# Substitutions in a minibinder against a sponge death domain protein

The target is a death domain-containing protein from Amphimedon queenslandica.

Target sequence: MEKHLETTDLKQVVSSLKSNNYDASTWHRLCLRLGLLEETLNTIKADEDNVNDRLRTCLHTWLQRADKVDDKGGAAWTSLEKALKDIDQKAVAESMRKSRAHSEL

Starting binder sequence: SQERQAAALSRLARSAGFGEISDEDARIIIARAPPEALRELRKFMRKVTFDSGLSLERKLELLRGIYEMAKGDPEVAAIIEKIREILLAQ

Predicted complex (target, then binder):
């Protein structure tokens, strides 16, 4: 069974995306694929003034397993990587996987 | 829907350390709070969650601003005061 991430992993998730050149302007498409509902994302967009804060808030909500997150595989690295591939950011997903494999030796 | 919004607010409150705020309190806020007060309350809870260096004094200042936005509704104002009491007890 794949280990689920917790809300305390937020900094690691954000840092991994940033280190691997994730394009934060795609946060809305990413978070739909992670299982968050459009209404949730509309609230986050209205509340936060910039894409980085929107992304962070969205990932925190994902780590809380809100909306349909469990239907999309839960709060896990593999679910995040799959969502990245689904929005045509395969290079980011592969880079993140390789970086985690090297650090976990 | 208001139920989904109340559940989202309850999740946010728990993450910020305000788990003593009941589901009924969350429903009251969603149903009655002025939109600007609700937006600022969500931002406050996120700031408390994300910024571990945020002082008690700063938290109380932010919460007072939210209270001023919402004080025209006694039920919402009472819940904001409850959040203040939870902060002071920490």
């Amino acid at each position: 069974m794949e280990k689920h991430l917790e809300t305390t992993d937020l900094k690691q998730v954000v840092s991994s995306l940033k280190s691997n050149n994730y394009d934060a302007s795609t946060w809305h498409r990413l978070c739909l694929r992670l299982g968050l509902l459009e209404e949730t994302l509309n609230t986050i967009k209205a509340d936060e003034d910039n894409v980085n804060d929107r992304l962070r808030t969205c990932l925190h909500t994902w780590l809380q397993r809100a909306d349909k997150v469990d239907d999309k595989g839960g709060a896990a690295w593999t679910s995040l990587e799959k969502a990245l591939k689904d929005i045509d950011q395969k290079a980011v997903a592969e880079s993140m996987r390789k970086s985690r494999a090297h650090s976990e030796l | 829907s208001q139920e989904r919004q109340a559940a989202a607010l309850s999740r946010l409150a728990r993450s910020a350390g305000f788990g003593e705020i009941s589901d009924e309190d969350a429903r009251i806020i969603i149903a009655r709070a002025p939109p600007e007060a609700l937006r600022e309350l969500r931002k406050f809870m996120r700031k408390v969650t994300f910024d571990s260096g945020l002082s008690l004094e700063r938290k109380l200042e932010l919460l007072r601003g939210i209270y001023e936005m919402a004080k025209g509704d006694p039920e919402v104002a009472a819940i904001i005061e409850k959040i203040r009491e939870i902060l002071l007890a920490q």

All structures and binding outcomes here are computer predictions rather than laboratory measurements.

## Trial 1: R11Y

Problem: Binder Arg11, in helix 1, rests against target Gln64 and Ala66 and makes a backbone hydrogen bond to Gln64. How does tyrosine compare?

Solution: It brings a large predicted loss, leaving no reliable binding pose. A rigid ring may fit poorly where the flexible arginine lies. The starting binder remains the parent sequence.

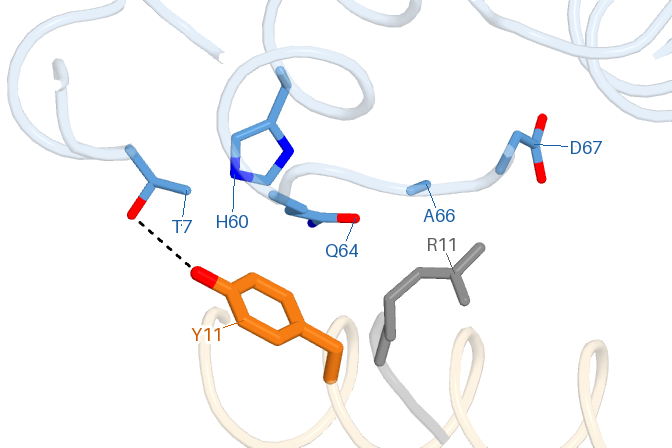
R11Y near target Gln64 and Ala66, with the old side chain gray, the new one orange and target residues blue. The close-ups each come from a single predicted structure, whose polar contacts are dashed; the text counts only contacts that most of the models share.

## Trial 2: A31R

Problem: Binder Ala31, in helix 2, has no consistent target contact. What does arginine do here?

Solution: The ranking is essentially unchanged, so alanine stays. Despite its length, arginine finds no steady partner either.

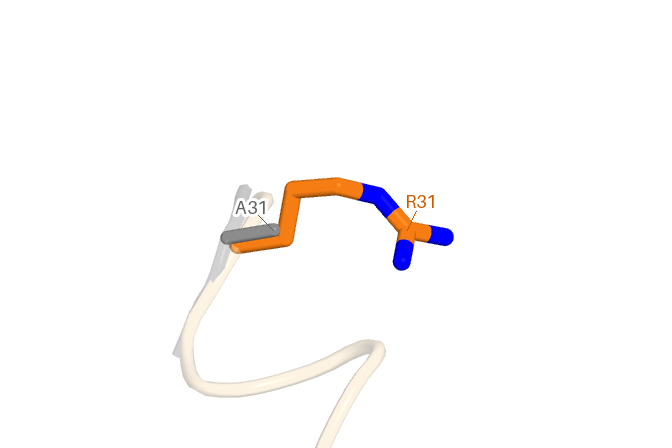
A31R, with no target residue close enough to draw.

## Trial 3: K43R

Problem: Binder Lys43, in helix 3, only grazes target Asp47. Does exchanging one positive side chain for another matter?

Solution: Yes, the variant ranks higher, and K43R enters the parent sequence. Arginine lies against target Asp47, hydrogen-bonds to its backbone and forms a salt bridge with target Glu48. Its broad guanidinium group probably engages more of this acidic patch than lysine's single amine can.

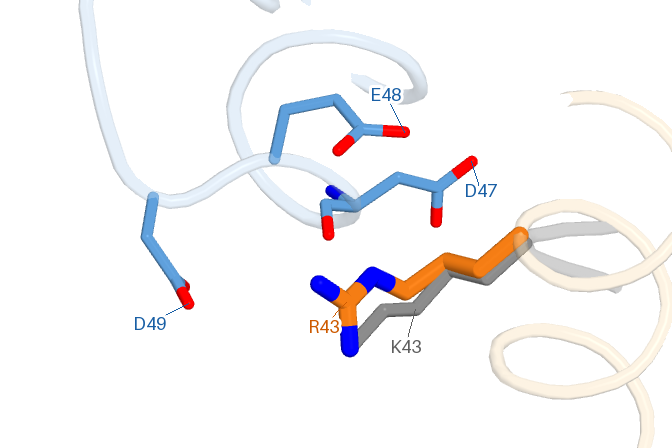
K43R beside target Asp47, Glu48 and Asp49.

## Trial 4: R64E

Problem: Binder Arg64, in helix 4, makes no lasting contact with the target. What follows from reversing its charge?

Solution: The substitution is computed to be neutral and is not kept. Glutamate also stays out of the interface, which likely explains the indifference.

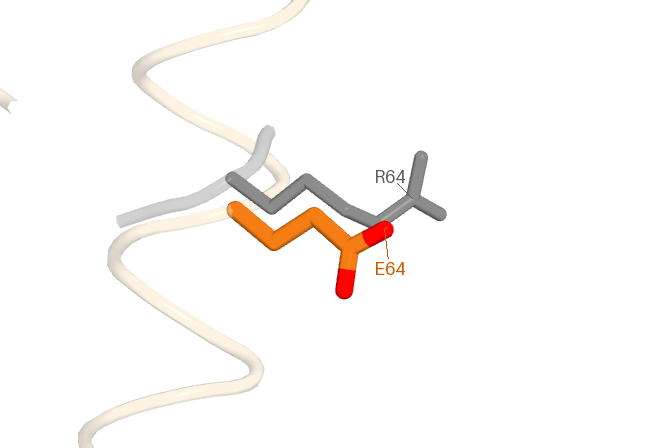
R64E, with no target residue in drawing range.

## Trial 5: Q5A

Problem: Binder Gln5, in helix 1, brushes target Glu39. What happens when it is trimmed to alanine?

Solution: Predicted binding holds about level, and the parent sequence keeps glutamine. The faint contact disappears, suggesting that it contributes little.

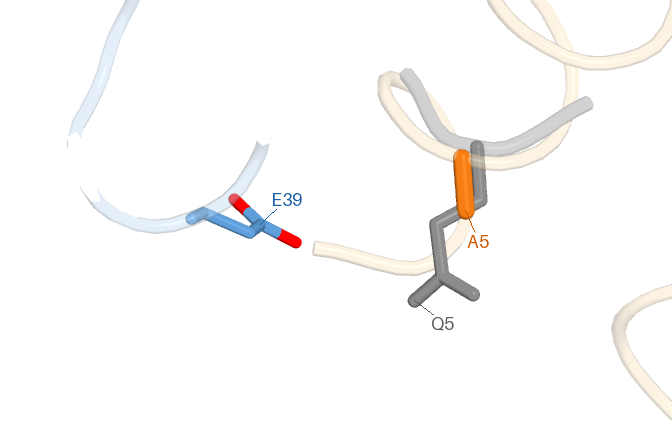
Q5A near target Glu39.

## Trial 6: R46L

Problem: Binder Arg46, in helix 3, sits against target Asp47 and Thr57 and forms salt bridges with Asp47 and Glu48. How does leucine fare?

Solution: It ranks far lower, and the complex can no longer be modelled with confidence. Leucine cannot pair with either carboxylate, so lost charge and reach are the likely causes.

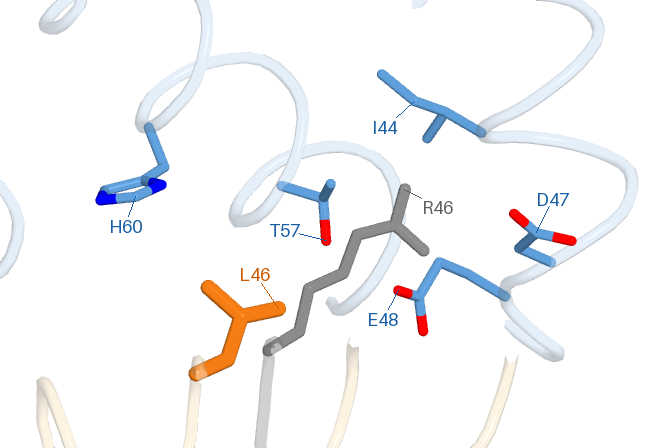
R46L among target Asp47, Glu48 and Thr57.

## Trial 7: R39E

Problem: From helix 3, binder Arg39 hydrogen-bonds to the backbone of target Ala46 and Asp47, leans on Asp47 and forms a salt bridge with Asp49. What is the effect of glutamate?

Solution: A large predicted loss results, with no dependable docking arrangement. Glutamate cannot donate those hydrogen bonds and is probably repelled by the target's acidic stretch.

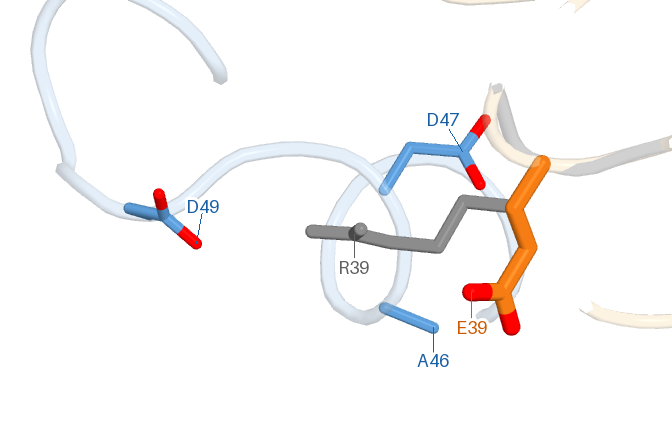
R39E laid onto the parent sequence's pose, beside target Ala46, Asp47 and Asp49.

## Trial 8: T49I

Problem: In the current parent sequence, Thr49 of helix 3 makes only glancing contact with target His60. What does isoleucine change?

Solution: It gives a predicted gain, and T49I joins K43R in the parent sequence. Isoleucine settles against target His60, which also gains a hydrogen bond from binder Ser15. The larger nonpolar side chain may cover the histidine ring better and steady it for that bond.

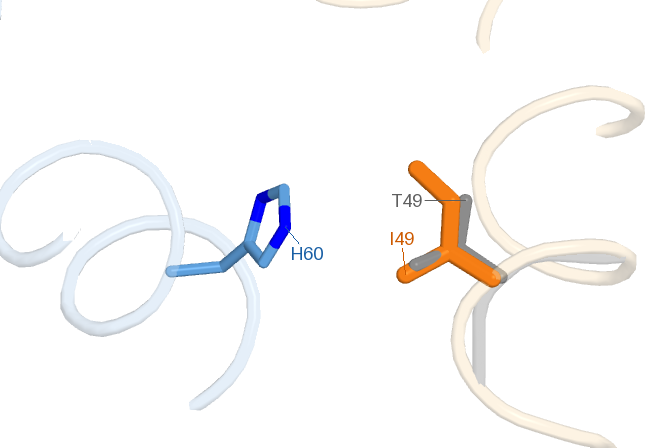
T49I next to target His60.

## Trial 9: F50L

Problem: Binder Phe50, in helix 3, nestles against target Leu10, Arg56 and His60. How does leucine, also hydrophobic, compare?

Solution: It is computed to be strongly unfavorable. Leucine still touches target Arg56 and adds a backbone hydrogen bond to it, but loses Leu10 and His60. Binder Arg11 also stops resting on target Gln64. The site seems to need phenylalanine's particular size and shape.

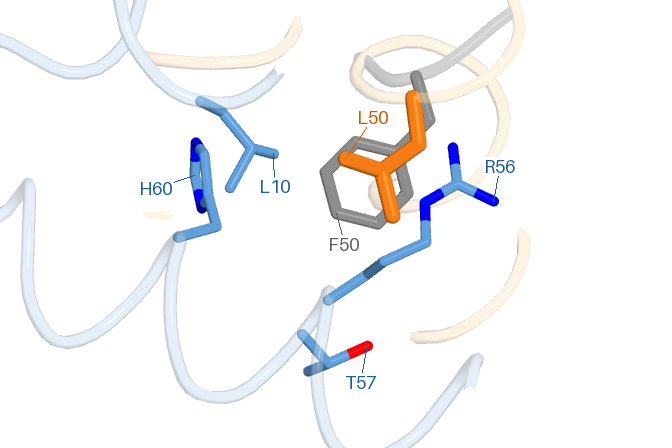
F50L with target Leu10, Arg56 and His60.

## Trial 10: R46K

Problem: Binder Arg46 pairs with target Asp47 and Glu48 and touches Thr57. What happens with lysine, which has the same charge?

Solution: The variant ranks lower. Lysine keeps both salt bridges and the Thr57 contact, but binder Arg39 loses its bonds to target Asp49 and the Asp47 backbone. Binder Ser15 also switches from target His60 to Gln64. Arginine's geometry may therefore help align the surrounding interface.

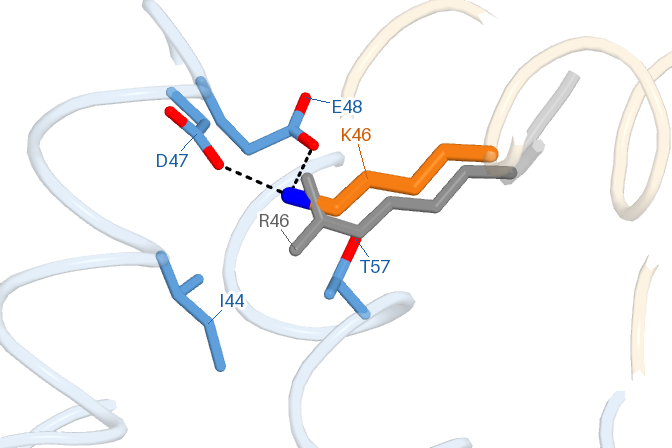
R46K near target Asp47, Glu48 and Thr57.

## Trial 11: E75A

Problem: Binder Glu75, in helix 5, has no regular partner on the target. Does removing its charge matter?

Solution: The prediction hardly moves, and the substitution is set aside. Alanine makes no steady contact either.

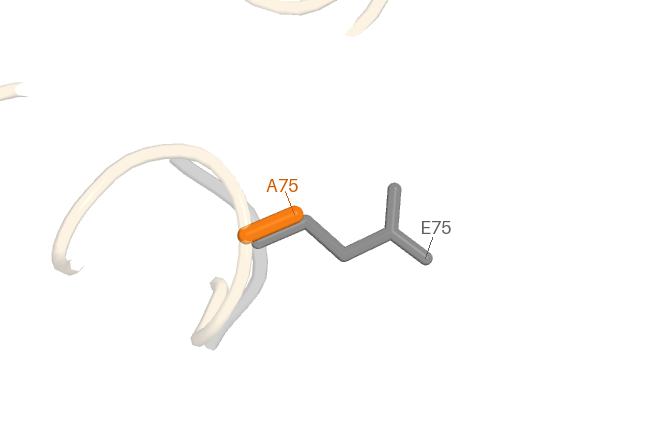
E75A, with no target residue near enough to show.

## Trial 12: F50Y

Problem: The ring of binder Phe50 meets target Leu10, Arg56 and His60. What does adding a hydroxyl do?

Solution: The predicted loss is large. Tyrosine keeps the same partners, although binder Arg11 no longer lies against target Gln64. These contacts do not explain so large a drop; the hydroxyl may be crowded or costly to bury.

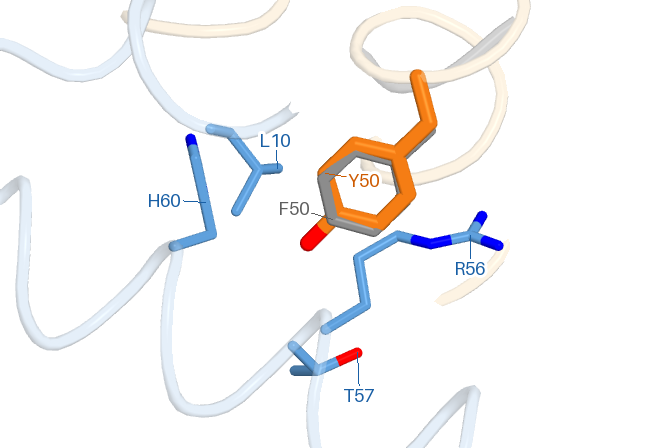
F50Y among target Leu10, Arg56 and His60.

## Trial 13: R46S

Problem: Binder Arg46 spans target Asp47, Glu48 and Thr57. How does a small, polar serine perform?

Solution: Serine ranks far lower and yields no trustworthy pose. Like leucine, it lacks reach and positive charge, which may be why both fare worse than lysine.

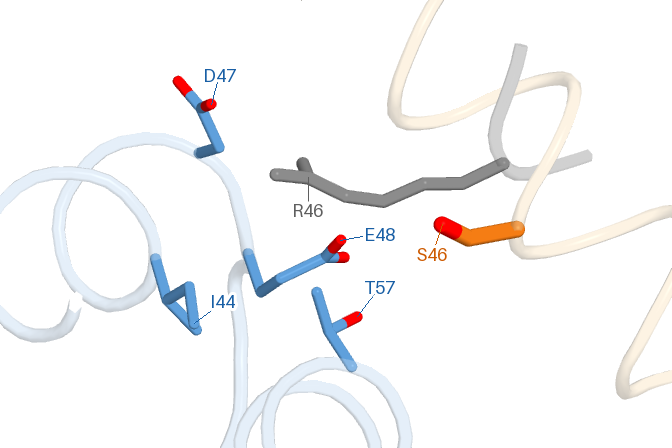
R46S beside target Asp47, Glu48 and Thr57.

## Trial 14: S15T

Problem: Binder Ser15, in helix 1, hydrogen-bonds to target His60. What comes of threonine's extra methyl group?

Solution: The substitution is computed to be unfavorable. Threonine bonds to target Gln64 instead, and binder Arg11 loses its backbone hydrogen bond to that residue. Branching plausibly redirects the hydroxyl and disturbs the local network.

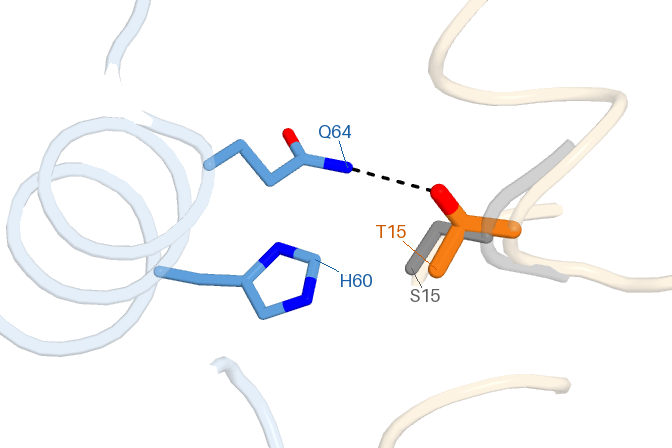
S15T with target His60 and Gln64.

## Trial 15: F50V

Problem: Binder Phe50 contacts target Leu10, Arg56 and His60. How does a compact, branched valine do?

Solution: A large predicted loss follows, and the binder's placement becomes uncertain. Valine is probably too short to span the surface that the ring covers.

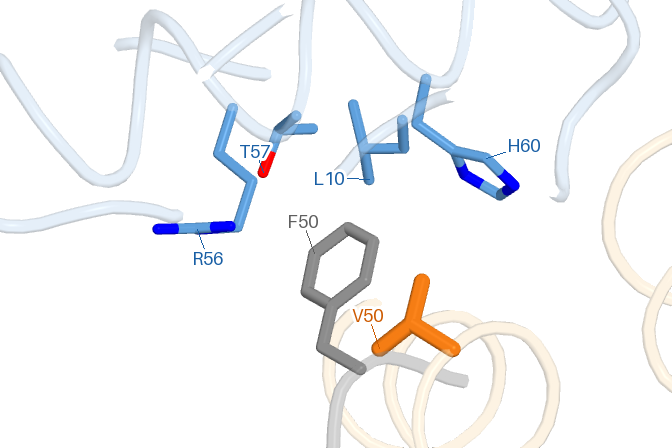
F50V near target Leu10, Arg56 and His60.

## Trial 16: R42Y

Problem: Binder Arg42, in helix 3, lies along target Thr43 and forms a salt bridge with Asp47. What happens with tyrosine?

Solution: The design ranks far lower, without a convincing bound pose. A neutral ring cannot replace the salt bridge, and its bulk may also fit badly.

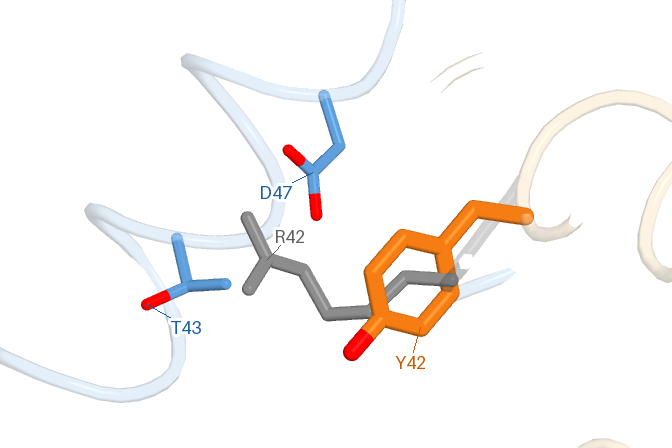
R42Y next to target Thr43 and Asp47.

## Trial 17: R4E

Problem: Binder Arg4, in helix 1, touches target Leu37 and forms a salt bridge with Glu39. How does glutamate compare?

Solution: The result is a predicted loss, so arginine stays. Glutamate gives up both contacts and puts a negative charge near target Glu39, where repulsion is likely.

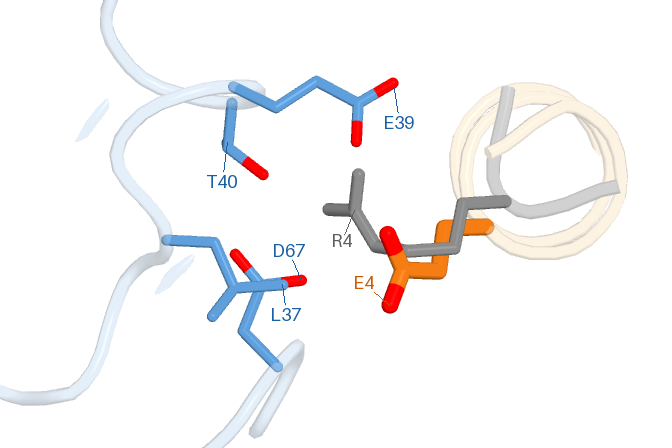
R4E near target Leu37 and Glu39.

## The final design

The best design carries K43R and T49I and ranks far higher than the start, with a confidently predicted interface.

Final binder sequence: SQERQAAALSRLARSAGFGEISDEDARIIIARAPPEALRELRRFMRKVIFDSGLSLERKLELLRGIYEMAKGDPEVAAIIEKIREILLAQ

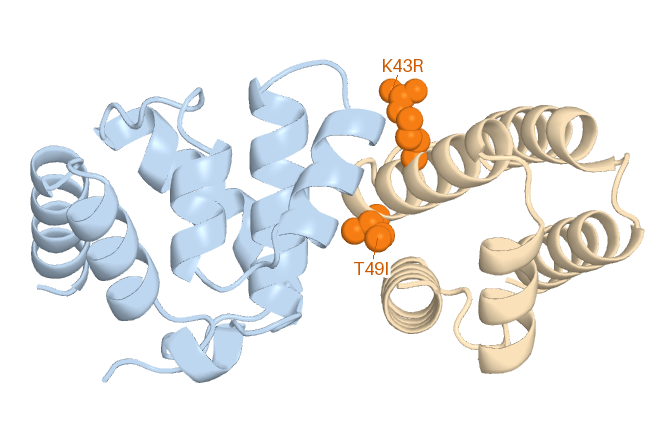
The final complex, with the target pale blue, the binder pale orange, and the K43R and T49I side chains as orange spheres.

## What this target wants from a binder

The predictions favor arginines at binder positions 39, 42, 43 and 46, facing the target's acidic Asp47, Glu48 and Asp49. Charge alone seems insufficient, since lysine ranks below arginine at both 43 and 46.

Further along helix 3, they favor nonpolar side chains: binder Ile49 against target His60, and binder Phe50 against target Leu10, Arg56 and His60. In helix 1, binder Arg4, Arg11 and Ser15 complete the interface, engaging target Glu39, Gln64 and His60 respectively.

The predictions argue against acidic residues at binder positions 4 and 39, tyrosine at 11 and 42, uncharged residues at 46, threonine at 15, and smaller or hydroxyl-bearing replacements for Phe50. The substitutions tried at 5, 31, 64 and 75, which have little or no target contact, leave predicted binding about the same.